Substitutions in a minibinder against the gas vesicle protein GvpO

The target was the gas vesicle synthesis protein GvpO from Bacillales, with the sequence: MKKVLKEVTEFFTEYVKPPYKITGVQPTEQGWDVEVEVIEEKEYMKAYAKDQMIGVYHAKINKEMELESYTRKSLRSRSSIDCNNE

The starting minibinder had the sequence: MSEVEILFEILKEALRRAGPAIAIAIFAAYLQQQFEKNGGTPKLSEEERALRRRFKAEIEEYERAQ

All structures and binding outcomes described here were predicted by computation, and none was measured.

Design 1. With Ile24Asn + Phe27Trp, the binder was expected to bind less tightly than the starting design, which remained the incumbent. Both original residues lay in the binder's second helix, against target Tyr15, and the variant could not be placed reliably on the target. A polar amide or a bulkier indole may have suited that aromatic ring poorly, but their effects were not separated.

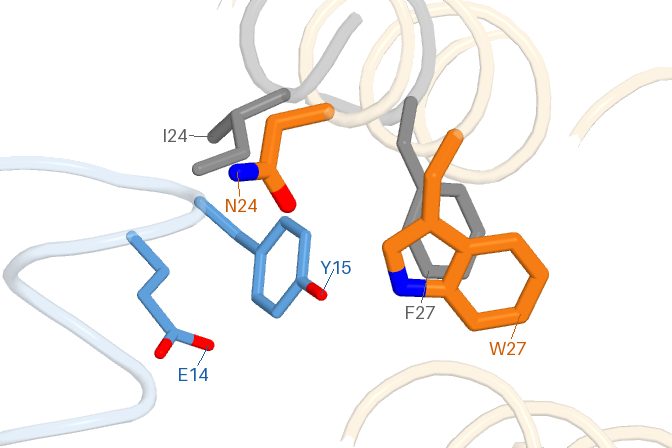
Ile24Asn + Phe27Trp beside target Glu14 and Tyr15, with old side chains in gray, new ones in orange and target residues in blue. Only one of the repeated predictions is pictured each time, with dashes for its possible hydrogen bonds; a bond that most other predictions lack is treated as absent in the text.

Design 2. The Gly40Phe + Arg52Val variant, set against the incumbent, was predicted to be a weaker binder. Binder Gly40, in a loop, had shared a backbone hydrogen bond with target Arg72, while Arg52, in the third helix, had paired with target Glu7 and rested on target Phe11. No dependable complex emerged. Either the lost charge or the loss of glycine's backbone freedom could have been responsible.

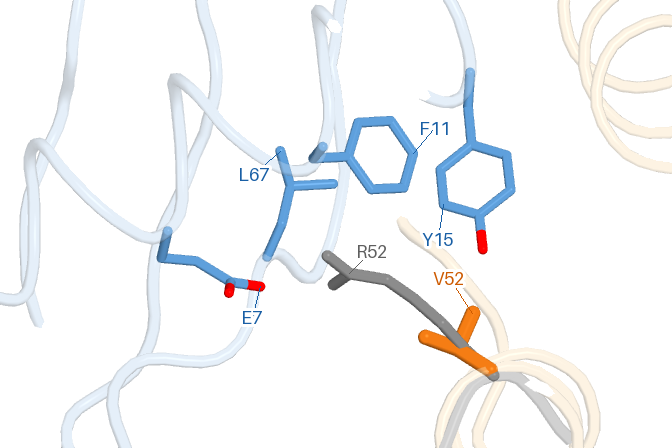
Arg52Val overlaid on the earlier pose, near target Glu7, Phe11, Tyr15 and Leu67.

Design 3. In simulations of the complex, the Ile10Leu + Lys43Val variant bound about as favorably as the incumbent, which was retained. Position 10, in the binder's first helix, made no lasting contact with the target before or after. In the binder's strand, valine lay against target Ser69 as lysine had, suggesting that this contact needed no charge.

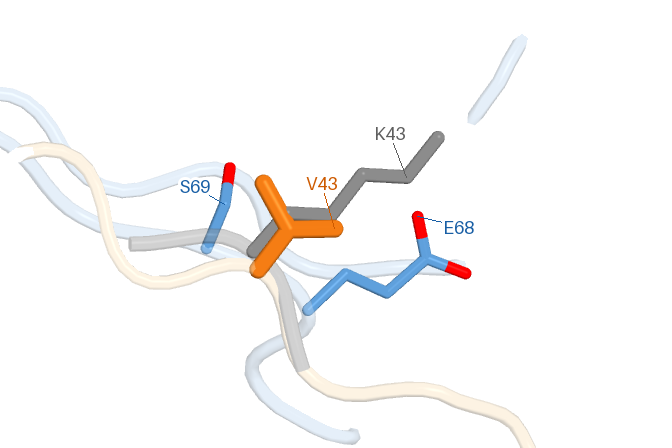
Lys43Val beside target Glu68 and Ser69.

Design 4. The Leu44Val substitution compromised predicted affinity for the target. From the loop after the binder's strand, leucine had nestled against target Phe11, Leu67 and Glu68 and formed a backbone hydrogen bond with Glu68. The variant's placement was uncertain. Valine is also hydrophobic, but it is shorter and branches closer to the backbone, so it probably could not fill the same space.

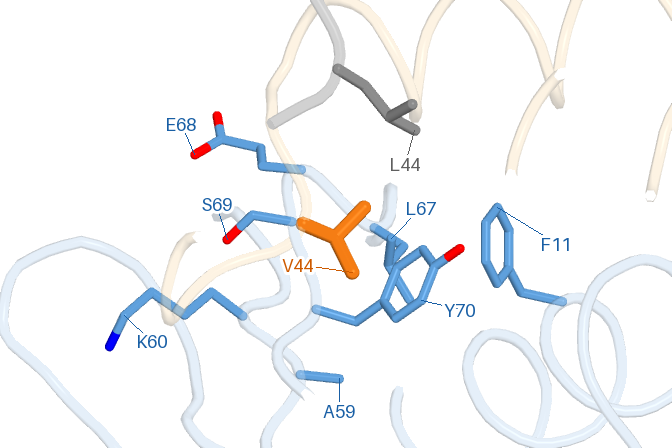
Leu44Val overlaid on the earlier pose, among target residues including Phe11, Leu67, Glu68 and Tyr70.

Design 5. With Phe55Met, the binder was expected to bind more tightly, and this design became the incumbent. Phenylalanine, in the third helix, had only grazed target Tyr15, and methionine made no persistent contact. Elsewhere, binder Leu31 lost its packing against target Phe11, as did binder Thr41 against target Thr71. The contacts did not explain the gain.

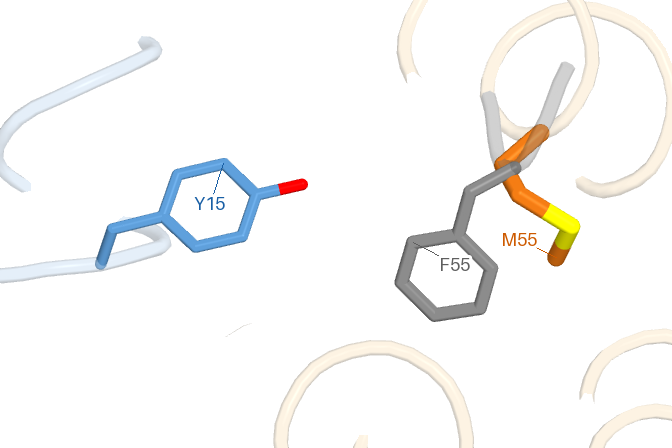
Phe55Met near target Tyr15.

Design 6. The Leu31Val + Lys56Arg variant was predicted to be a far weaker binder than the incumbent. Binder Leu31, in the second helix, had leaned on target Tyr15, and Lys56, in the third, had formed a salt bridge with target Glu10. The variant found no reliable binding position. Because arginine preserved the charge, the shortened hydrophobic side chain was the likelier cause, though neither substitution was tested alone.

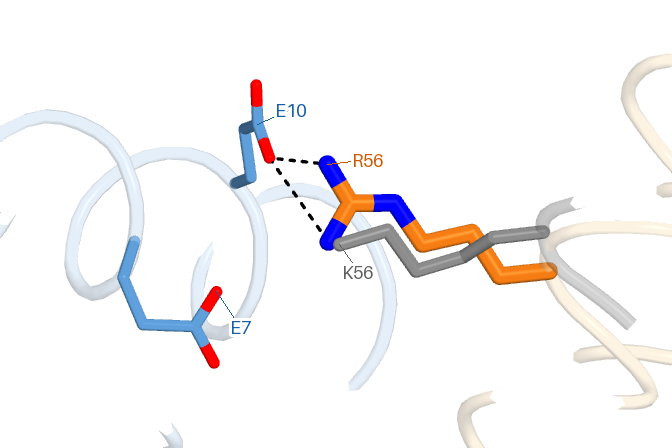
Lys56Arg near target Glu7 and Glu10.

Design 7. In simulations, the Arg53Tyr variant bound far less favorably than the incumbent. Arginine, in the binder's third helix, had lain against target Glu66 and formed a salt bridge with it. With tyrosine, the complex could not be modelled with confidence. A neutral aromatic ring was presumably a poor replacement for a flexible cation beside that carboxylate.

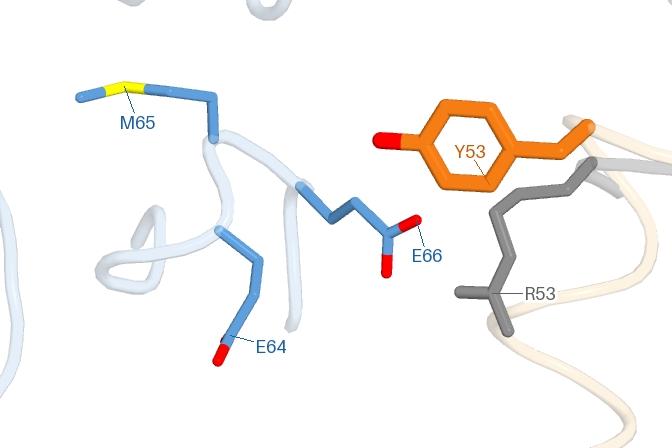
Arg53Tyr overlaid on the earlier pose, near target Glu64, Met65 and Glu66.

Design 8. The Arg49Ala + Arg53Lys substitutions severely compromised computed affinity. In the binder's third helix, Arg49 had made packing contacts and salt bridges with target Glu66 and Glu68, and Arg53 had done so with Glu66. No trustworthy arrangement was found for the variant. Alanine removed a charge, whereas lysine kept one with different reach and hydrogen-bonding geometry, and either change might have loosened the hold on this acidic patch.

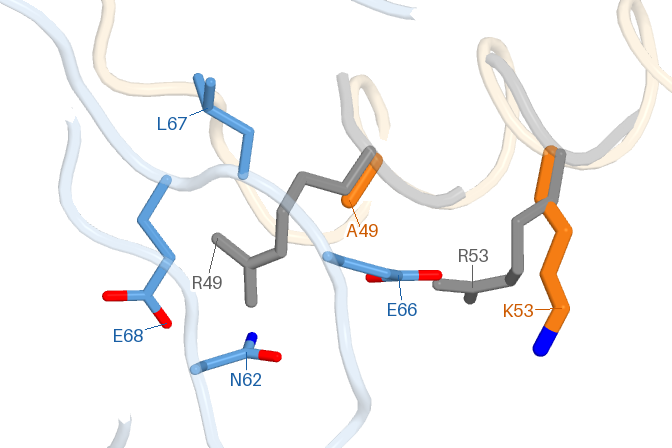
Arg49Ala + Arg53Lys overlaid on the earlier pose, near target Asn62, Glu66, Leu67 and Glu68.

Design 9. With Met55Leu, the binder was expected to bind more tightly than the incumbent, and leucine was carried forward. It brushed target Tyr15 from the third helix, where methionine had made no lasting contact. Phenylalanine had brushed the same ring yet fared worse than methionine, so this contact alone could not account for the result. Leucine may simply have suited the binder's own helix better.

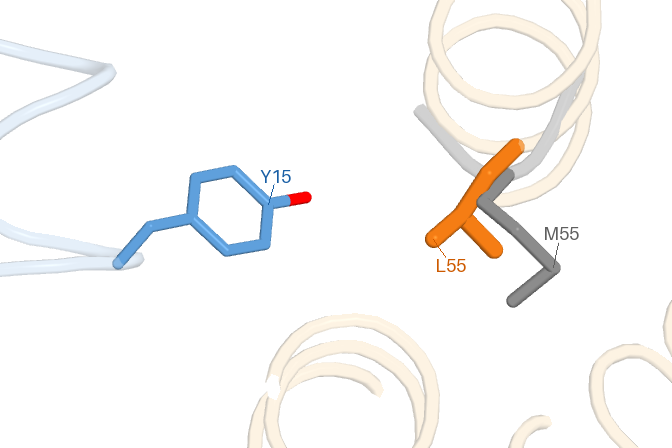
Met55Leu near target Tyr15.

Design 10. The Arg53His variant, set against the incumbent, was predicted to be a much weaker binder. The substitution removed the third-helix arginine that had rested on target Glu66 and paired with its charge, and it left the binding mode unresolved. Histidine is shorter and mostly uncharged at neutral pH, so, like tyrosine, it probably could not sustain the salt bridge.

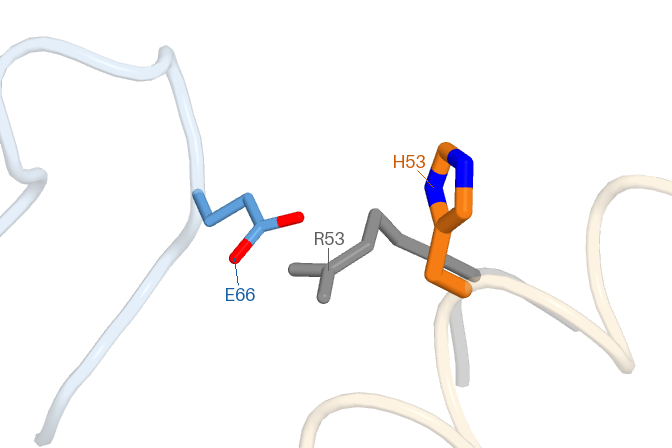
Arg53His overlaid on the earlier pose, beside target Glu66.

Design 11. In simulations of the complex, the Arg52His variant bound far less favorably than the incumbent. From the third helix, binder Arg52 had formed a salt bridge with target Glu7 while lying against target Phe11 and Tyr15. The variant could not be positioned reliably. Arginine seemed to serve two purposes here, offering a charged tip and a long surface for aromatic packing, a combination that histidine lacks.

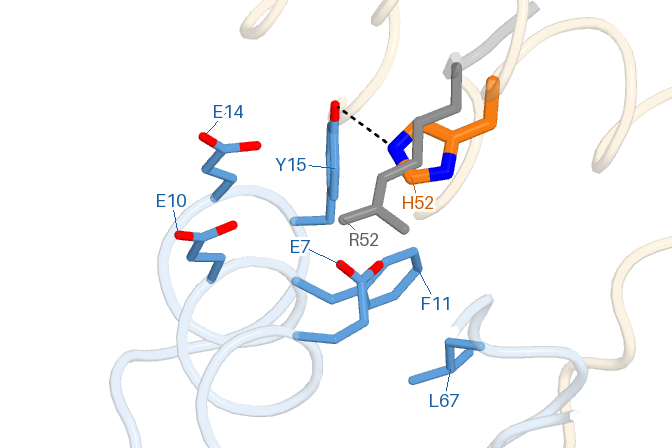
Arg52His among target residues including Glu7, Phe11 and Tyr15.

Design 12. The Arg49Ala + Arg52Tyr substitutions sharply reduced predicted affinity. They removed the third-helix arginines that had paired with target Glu66 and Glu68 (binder Arg49) and target Glu7 (binder Arg52), and no convincing complex resulted. Tyrosine might in principle have replaced arginine's packing against target Phe11 and Tyr15, but not its charge. The share of each substitution in the loss remained unknown.

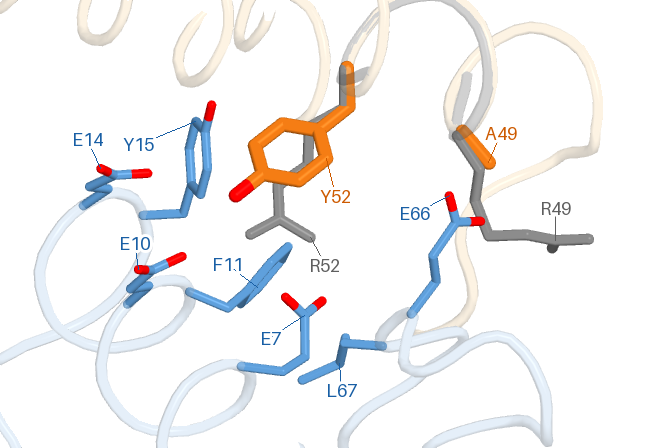
Arg49Ala + Arg52Tyr overlaid on the earlier pose, near target residues including Glu7, Phe11, Tyr15 and Glu66.

Design 13. With Lys43Val alone, the binder was expected to bind about as tightly as the incumbent, and the substitution was not kept. Either side chain met target Ser69 from the binder's strand. As in design 3, lysine's charge appeared dispensable, and valine's general preference for strands brought no evident benefit.

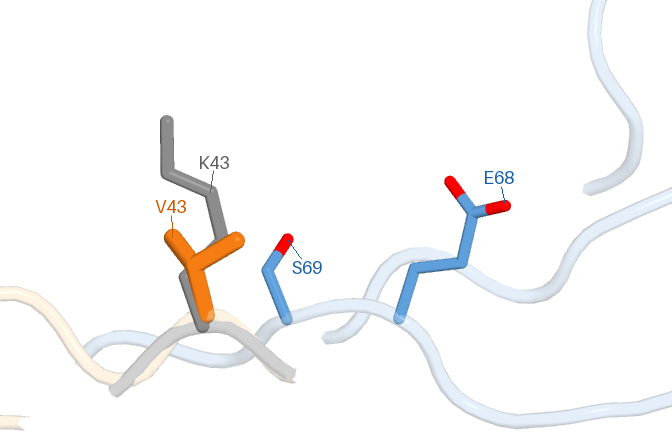
Lys43Val next to target Glu68 and Ser69.

Design 14. The Pro42Val + Lys56Arg variant was predicted to be a far stronger binder than the incumbent and replaced it. In the binder's strand, valine kept proline's packing and backbone hydrogen bond with target Tyr70. In the third helix, the salt bridge from position 56 moved from target Glu10 to Glu7. Some contacts of the starting design also returned, as binder Phe35 met target Tyr57 and Arg72, and binder Gly40 bonded to the backbone of Arg72. Valine may have allowed a more regular strand, and arginine a better ion pair, but neither could be credited alone.

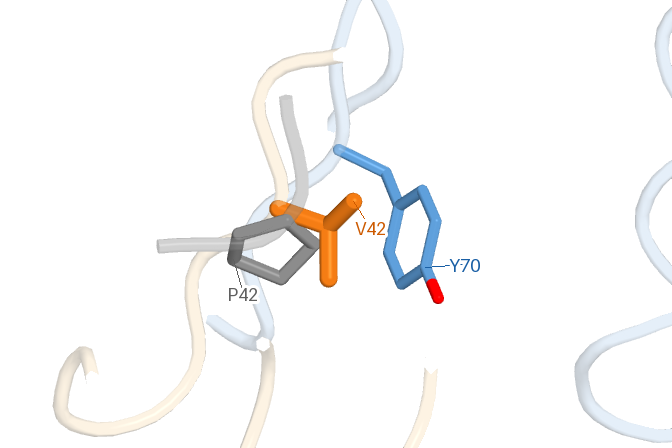
Pro42Val beside target Tyr70.

Design 15. In simulations, the Phe35His variant bound far less favorably than the new incumbent. Phenylalanine, in the binder's second helix, had fitted against target Tyr57, Tyr70 and Arg72, whereas histidine retained only Tyr70. Target Thr71 gained a hydrogen bond from the backbone of binder Gly40 and packing from binder Thr41, which did not compensate. The site apparently preferred the larger, less polar ring.

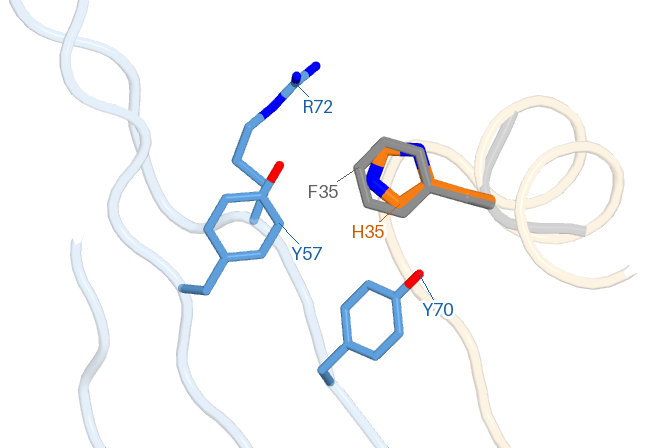
Phe35His beside target Tyr57, Tyr70 and Arg72.

Design 16. The Ala28His + Arg53Val substitutions compromised modelled affinity, and the incumbent stood. Histidine, in the second helix, touched target Tyr15 as alanine had. Valine, in the third, scarcely reached target Glu66 and lost the salt bridge, although binder Arg49 gained packing against that glutamate. The missing ion pair was a plausible cause, in keeping with the other changes at position 53, but a contribution from histidine could not be excluded.

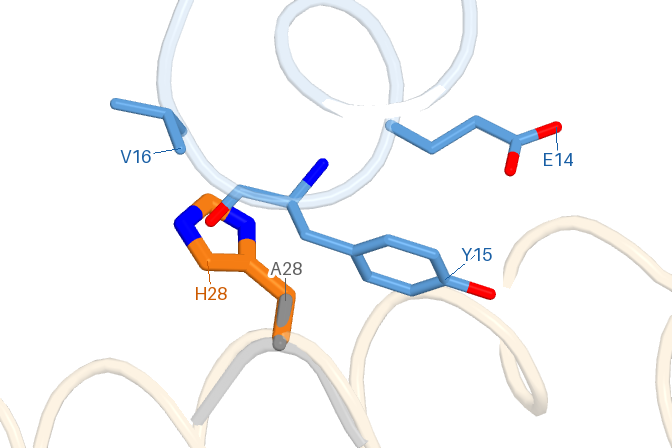
Ala28His near target Glu14, Tyr15 and Val16.

Design 14 was the best overall, with a confidently modelled interface and far better predicted binding than the start. It carried Pro42Val + Phe55Leu + Lys56Arg and had the sequence: MSEVEILFEILKEALRRAGPAIAIAIFAAYLQQQFEKNGGTVKLSEEERALRRRLRAEIEEYERAQ

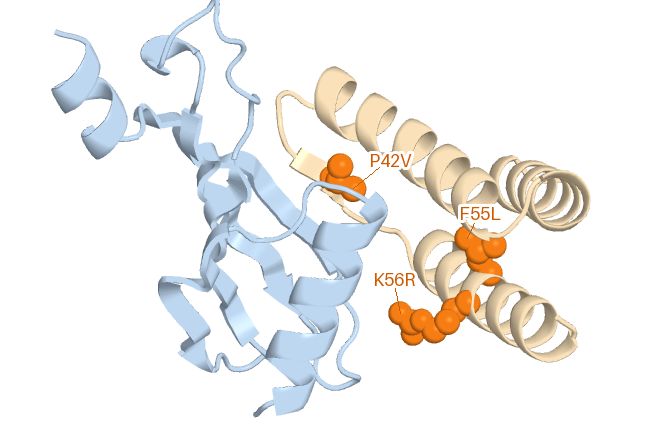
The whole final complex, with the target in pale blue, the binder in pale orange and the side chains changed by Pro42Val + Phe55Leu + Lys56Arg as orange spheres.

The predictions favored a binder that offered long, positively charged side chains to the target's glutamates. Binder Arg49 paired with target Glu66 and Glu68, Arg53 with target Glu66, and Arg52 and Arg56 with target Glu7. The evidence was firmest at positions 52 and 53, where single replacements caused large predicted losses.

They also favored hydrophobic cover for the target's aromatic residues. Binder Ile24, Phe27, Ala28 and Leu31 gathered around target Tyr15, binder Leu31 and Leu44 met target Phe11, and binder Phe35 lay against target Tyr57 and Tyr70. Alongside this packing, the backbones of binder Gly40, Val42 and Leu44 bonded to those of target Arg72, Tyr70 and Glu68, respectively. Within the binder, valine at 42 was favored together with arginine at 56, position 43 accepted lysine or valine, and leucine was the best residue tried at 55 despite little contact. The changes to avoid, on these predictions, were neutralizing the interface arginines, shortening Leu44 and probably Leu31, and putting a smaller, polar ring in place of Phe35.